A binder for this site had to accommodate acidic side chains, an exposed arginine and small nonpolar patches, all close together across strands, loops and a helix. The target was the [ribosomal protein bS18]-alanine N-acetyltransferase of an Oscillospiraceae bacterium, and the starting design was a helical minibinder of 65 residues.

Target sequence: MSRIDEIYYAEKCCFGEPWSLAMLESEIENPLSFIETVRRDEKTVGYALGRVVADEAELLKICVLCDYRRQGIAEKMLLELLAKMREKGAAACYLEVRSRNLPAISLYKRFGFAEVGLRKNYYHDDDAVLMKKEL

Starting binder sequence: DPDKAFMFEDKLRFARGQAERLAAKARAGADPETVREKAQEIVDFFVHETTMLFFGPDAYRRYRL

Predicted starting complex, target first:
Amino acid sequence: MSRIDEIYYAEKCCFGEPWSLAMLESEIENPLSFIETVRRDEKTVGYALGRVVADEAELLKICVLCDYRRQGIAEKMLLELLAKMREKGAAACYLEVRSRNLPAISLYKRFGFAEVGLRKNYYHDDDAVLMKKEL
Amino acid sequence: DPDKAFMFEDKLRFARGQAERLAAKARAGADPETVREKAQEIVDFFVHETTMLFFGPDAYRRYRL
């Protein structure tokens, strides 16, 4: 299985409305984007995708396969993404997350993100919480 | 194409938010040259991404968008 196929597998396992393979390939090939992956047992068990435009970053995706959760993998990828966002000159990082995804929101708050907005009914069946971290 | 529509809206969402935040900084007295440079980067991002998305890389080579 290719590395992009492993990322796509993780995407399908982690999200109810996953990006297509084409959407993932397009963003990964974007020179403004960057990806962190974690491998265990010779396979990709998590990935995170970020983007910097001018002085602002966005966390686009972060996921860890269910069997590998609660091992610090998401935290490791998030730390590495934030460091790279700083290296690329970002002054702030933004993300959007389902309002019902309390575990993810808790993780982001531990990393210094604060809620700064809400987009009602942004997802098919949920609101989007907008969060920001100063870098 | 639903994938292209999604990716366009994703890029538009980020670029619009970024432009709104930049405008707020300009009203608050941010350096005009810095504001101009960042505005250009936002425009370049959006133009590049939408051109690649809807026309592919050949549009830059053939039609000089």
């Amino acid at each position: 299985m290719s590395r992009i196929d492993e990322i796509y597998y993780a995407e399908k396992c982690c999200f109810g409305e996953p990006w297509s393979l084409a959407m993932l390939e397009s963003e990964i090939e974007n020179p403004l984007s960057f990806i962190e992956t974690v491998r265990r047992d010779e396979k990709t068990v998590g990935y995170a995708l970020g983007r910097v435009v001018a002085d602002e970053a966005e966390l686009l995706k972060i996921c860890v396969l269910c069997d590998y959760r609660r091992q610090g993998i998401a935290e490791k990828m998030l730390l590495e993404l934030l460091a790279k966002m700083r290296e690329k000159g970002a002054a702030a990082c933004y993300l959007e997350v389902r309002s019902r995804n309390l575990p993810a929101i808790s993780l982001y708050k531990r990393f210094g993100f604060a809620e700064v907005g809400l987009r009602k009914n942004y997802y098919h069946d949920d609101d989007a919480v907008l969060m920001k971290k100063e870098l | 194409d639903p994938d292209k529509a999604f990716m366009f809206e994703d890029k538009l969402r980020f670029a619009r938010g970024q432009a709104e935040r930049l405008a707020a900084k300009a009203r608050a007295g941010a350096d005009p040259e810095t504001v101009r440079e960042k505005a250009q980067e936002i425009v370049d991002f959006f133009v590049h991404e939408t051109t690649m998305l809807f026309f592919g890389p050949d549009a830059y080579r053939r039609y000089r968008l």

All structures were modelled, and every binding outcome was a prediction drawn from them rather than a measurement. Each mutant was made from the best binder so far, called the parent sequence.

Changing D to S at position 3 was predicted to be harmless. Serine, like aspartate, hydrogen-bonded to target S20 and lay against M23, suggesting that the start of the binder's first helix did not need a negative charge. With nothing gained, the parent sequence was retained.

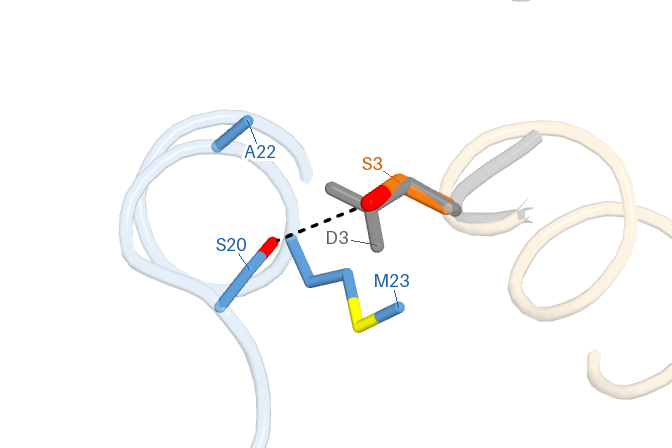
D to S at position 3, with the old side chain in gray, the new one in orange and target S20, A22 and M23 in blue. Throughout, dashed lines are the polar contacts of just the one model drawn; some don't hold up in repeat predictions, and the text doesn't count them.

A mutant combining F to Y at position 14 with R to D at position 21 came out behind in the prediction and was dropped. In the parent sequence, F14 rested on target V53, E56 and E58, while binder R21 formed a salt bridge with target E56 and a hydrogen bond to Y94. The mutant could not be placed reliably. Aspartate might have been repelled by target E56, but neither mutation could be singled out.

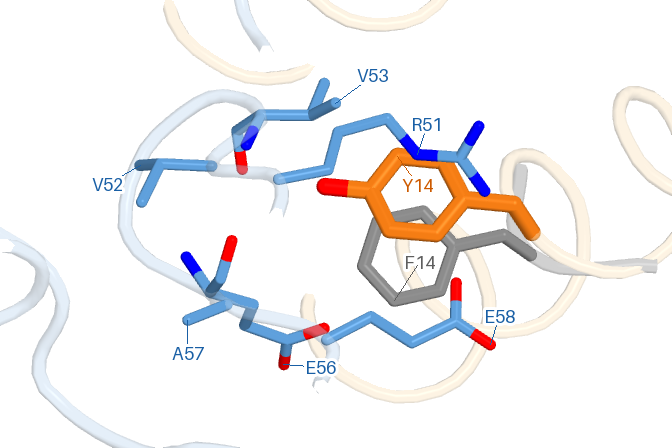
F to Y at position 14, overlaid on the earlier pose, with target R51, V53, E56 and E58.

Together, F to M at position 14 and E to R at position 41 were predicted to strengthen binding. Methionine kept the contact with target V53 and touched R51 in place of E56 and E58, while position 41 stayed against target A54. A flexible side chain may have fitted the strands better, or arginine may have suited the acidic surroundings. Both mutations entered the parent sequence.

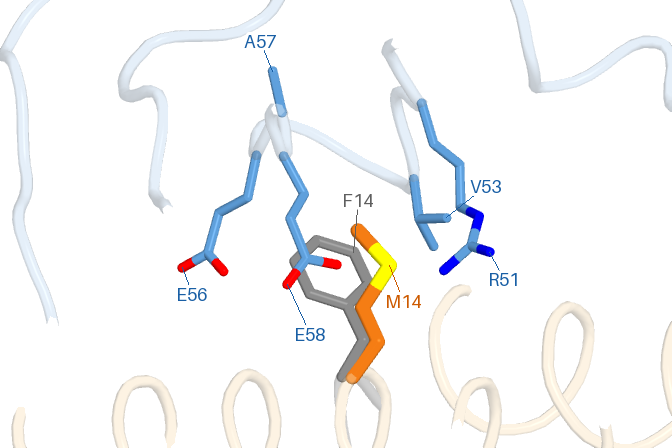
F to M at position 14, beside target R51, V53, E56, A57 and E58.

The mutant carrying D to F at position 3 and M to R at position 14 was predicted to bind worse and was discarded. Its model gave no trustworthy placement. Phenylalanine could not have replaced the side-chain hydrogen bond to target S20, and arginine would have brought positive charge toward target R51, but both explanations remained conjecture.

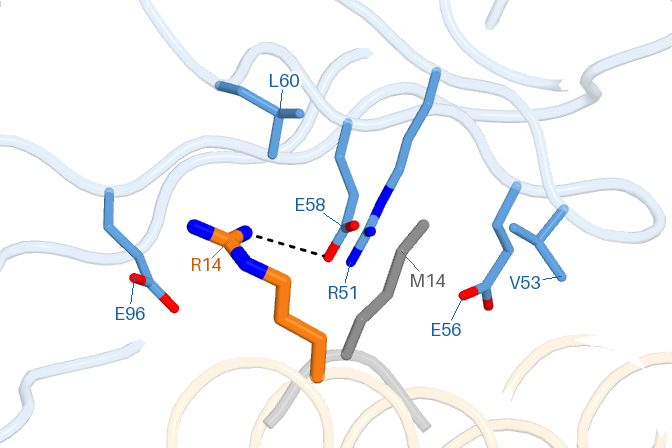
M to R at position 14, near target R51, V53, E58 and E96.

On its own, D to Y at position 3 was predicted to weaken binding. Tyrosine still touched target M23 but lost the hydrogen bond to S20, a loss that may have outweighed a salt bridge gained between binder K25 and target D55. The parent sequence stood.

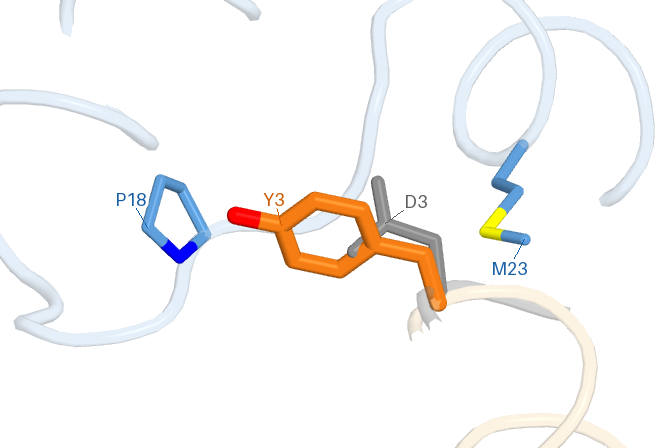
D to Y at position 3, with the earlier binder overlaid on the new pose beside target P18 and M23.

With Q to M at position 18, the binder was predicted to bind far better. Glutamine had lain against target V53 and E56 and hydrogen-bonded to the V53 backbone; methionine kept both neighbours without that bond. A flexible nonpolar chain plausibly covered the valine and the glutamate's carbon stem at a lower cost in shedding water. Elsewhere, binder K38 shifted its packing from target D55 to E56, binder R21 lost its hydrogen bond to target Y94, and binder F45 left target R51. This mutant became the parent sequence.

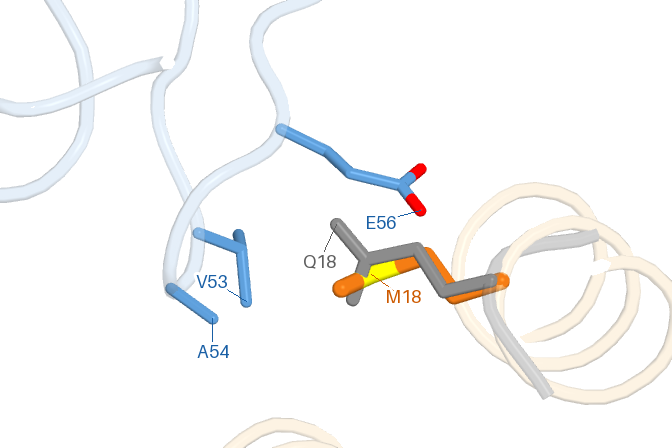
Q to M at position 18, with target V53, A54 and E56.

Pairing F to E at position 45 with P to E at position 57 was predicted to be helpful, and both mutations were carried forward. In the second helix, binder E45 gave up the phenylalanine's contact with target L32, stayed on V53 and added a hydrogen bond to the A54 backbone. Binder M7 exchanged target S26 for W19 and E27, and binder M14 reached target A57. Position 57 had no persistent target contact in either form. The backbone bond offered the most direct explanation, although removing proline might also have altered the third helix.

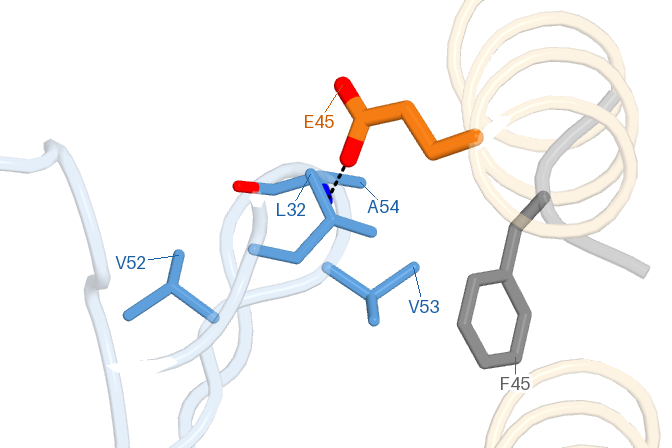
F to E at position 45, next to target L32, V52, V53 and A54.

Introducing D to Y at position 3 alongside H to Y at position 48 left predicted binding about the same. Binder Y3 lost the hydrogen bond to target S20 while adding S26 to its contacts with A22 and M23. Binder Y48 spanned target P31 and L32, where histidine had met only P31. Gains and losses may have balanced, and neither mutation was kept.

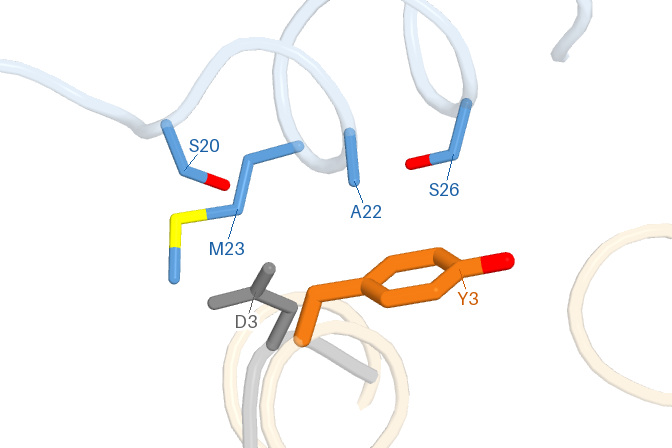
D to Y at position 3, with target S20, A22, M23 and S26.

Made alone in this parent sequence, D to Y at position 3 came out behind in the prediction and was rejected. The ring again reached target S26 at the expense of the S20 hydrogen bond, and binder E49 settled against target N30. The broader packing apparently did not repay the lost polar contact.

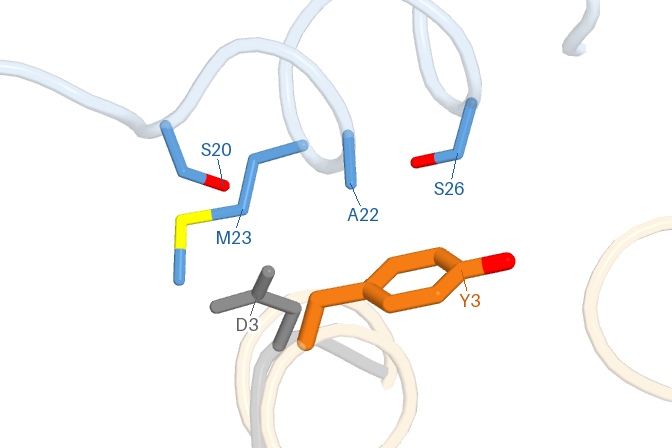
Target S20, A22, M23 and S26 around the mutation of D to Y at position 3.

The combination of K to R at position 11 and E to Y at position 45 was predicted to be harmful. Arginine reproduced lysine's salt bridge with target E27 and its proximity to the positive R51. Tyrosine regained target L32 but lost the A54 backbone bond, and the contacts that binder M7 and M14 had recently acquired disappeared. This reversal pointed toward position 45 without isolating it, and the mutant was set aside.

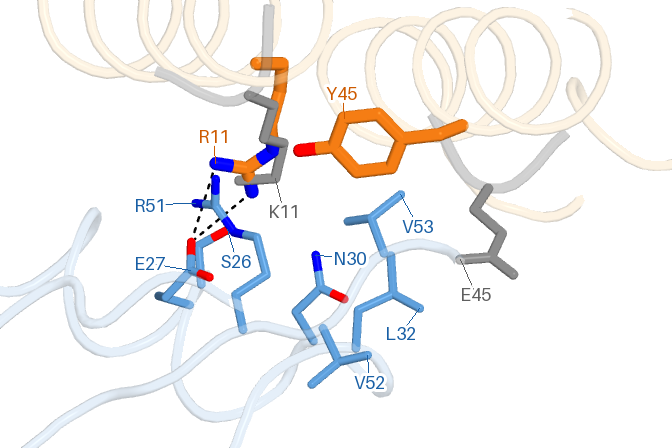
E to Y at position 45 and K to R at position 11, with target E27, N30, L32, R51 and V53.

A mutant with D to Y at position 3 and E to R at position 9 was predicted to bind worse and was not adopted. The contact changes matched those of the tyrosine alone, including loss of the bond to target S20. Neither residue at position 9 engaged the target consistently, so the tyrosine was the likelier cause.

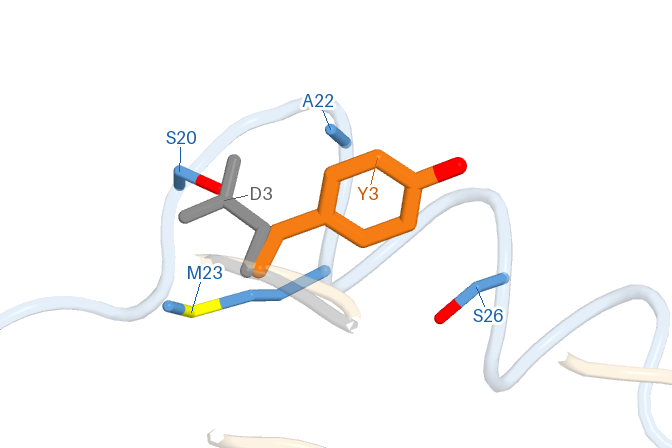
D to Y at position 3, shown beside target S20, A22, M23 and S26.

Combining M to I at position 18 with E to R at position 49 was predicted to weaken binding greatly. Isoleucine retained target V53 and E56 as neighbours. Binder E49 had hydrogen-bonded to target N30 and paired with R51, whereas arginine merely lay on P31 and L32. Binder F6, R13 and H48 also lost contacts with target W19, E96 and P31, respectively, although new packing appeared around target E29 and N30. Charge reversal near target R51 was a plausible cause, but a cost from the branched isoleucine could not be excluded. Both mutations were dropped.

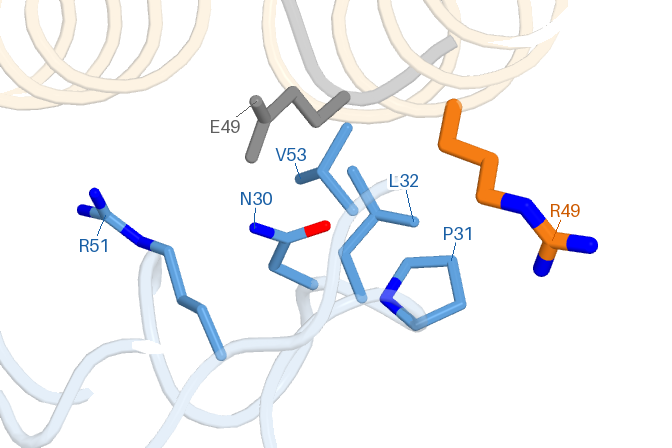
E to R at position 49, with target N30, P31, L32, R51 and V53.

The single mutation D to K at position 10 came out far behind in the prediction. Aspartate's salt bridge with target R51 gave way to lysine resting on W19. Binder R13 lost its salt bridge with target E58, and binder M14 lost contact with target R51. The acid had probably balanced a cluster of positive charge formed by target R51 and binder K11 and R13, and it stayed in the parent sequence.

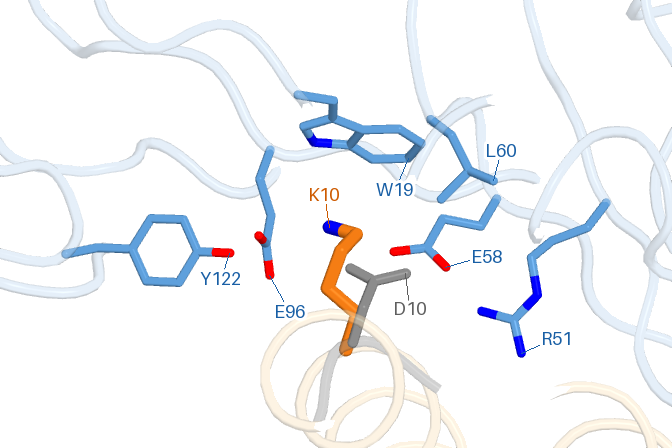
D to K at position 10, among target W19, R51, E58 and E96.

By itself, H to Y at position 48 was predicted to be harmless but brought no clear gain, so it was not kept. The ring again extended from target P31 to L32. These contacts did not explain why it had earlier seemed to offset tyrosine at position 3.

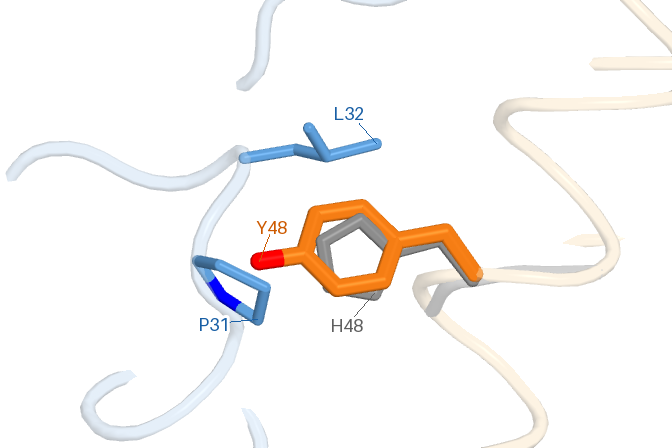
H to Y at position 48, beside target P31 and L32.

Changing R to E at position 27 came out about level in the prediction, leaving the parent sequence in place. Neither side chain made lasting contact with the target, which probably explained why this charge reversal was tolerated.

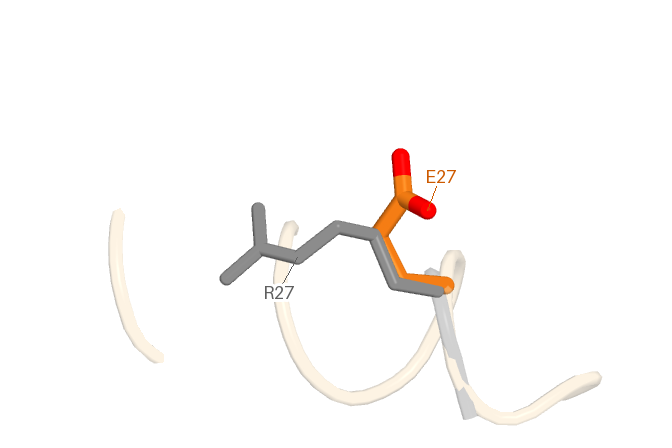
R to E at position 27, with no target residue near enough to be drawn.

The mutant bearing M to R at position 14 and E to D at position 57 was predicted to bind far worse and was rejected. Methionine had covered target R51, V53, A57 and E58. Arginine formed a salt bridge with E58 but abandoned V53 and A57 and sat near the like charge of R51. Meanwhile, binder R13 lost its own bridge to target E58 and hydrogen-bonded to Y122. Since position 57 still had no stable partner, the likely cost was trading nonpolar packing for a salt bridge that only replaced an existing one.

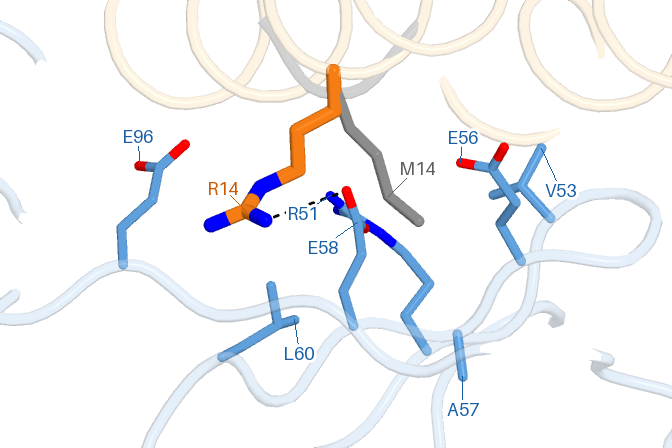
M to R at position 14, with target R51, V53, A57 and E58.

The best design overall carried F to M at position 14, Q to M at position 18, E to R at position 41, F to E at position 45 and P to E at position 57. It was predicted to bind far better than the starting design, with a confidently modelled interface.

Final binder sequence: DPDKAFMFEDKLRMARGMAERLAAKARAGADPETVREKAQRIVDEFVHETTMLFFGEDAYRRYRL

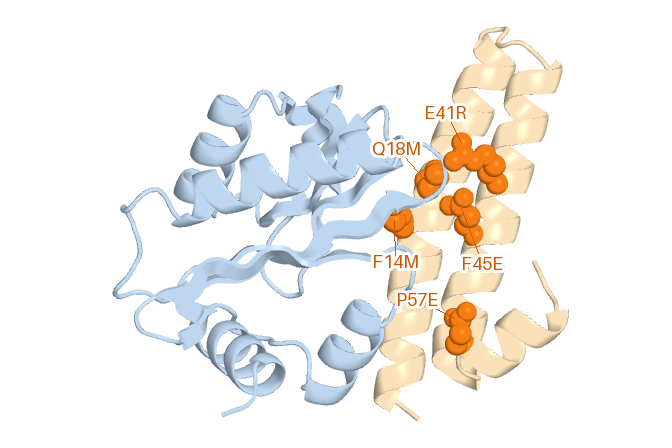
The whole final complex, with the target in pale blue, the binder in pale orange and side chains that differ from the start as orange spheres.

Overall, the predictions favored flexible nonpolar side chains over target V53, ringed by matched polar contacts. Methionine at binder position 18 had the clearest support, while M14, R41 and E45 each arrived alongside another mutation; the last two hydrogen-bonded to the target A54 backbone in the final model. Acids were favored opposite target R51, at position 10 and, less certainly, position 49. Basic binder residues paired with the surrounding target acids (K11 with E27, R13 with E58 and E96, R21 with E56, and K38 with D55 and E56), though none was tested alone. At position 3, the predictions preferred a small hydrogen-bonding partner for target S20, either aspartate or serine. They disfavored lysine at position 10 and, in most settings, an aromatic ring at position 3. Paired mutations also argued, less directly, against arginine at positions 14 and 49, aspartate at position 21 and an aromatic ring at position 45.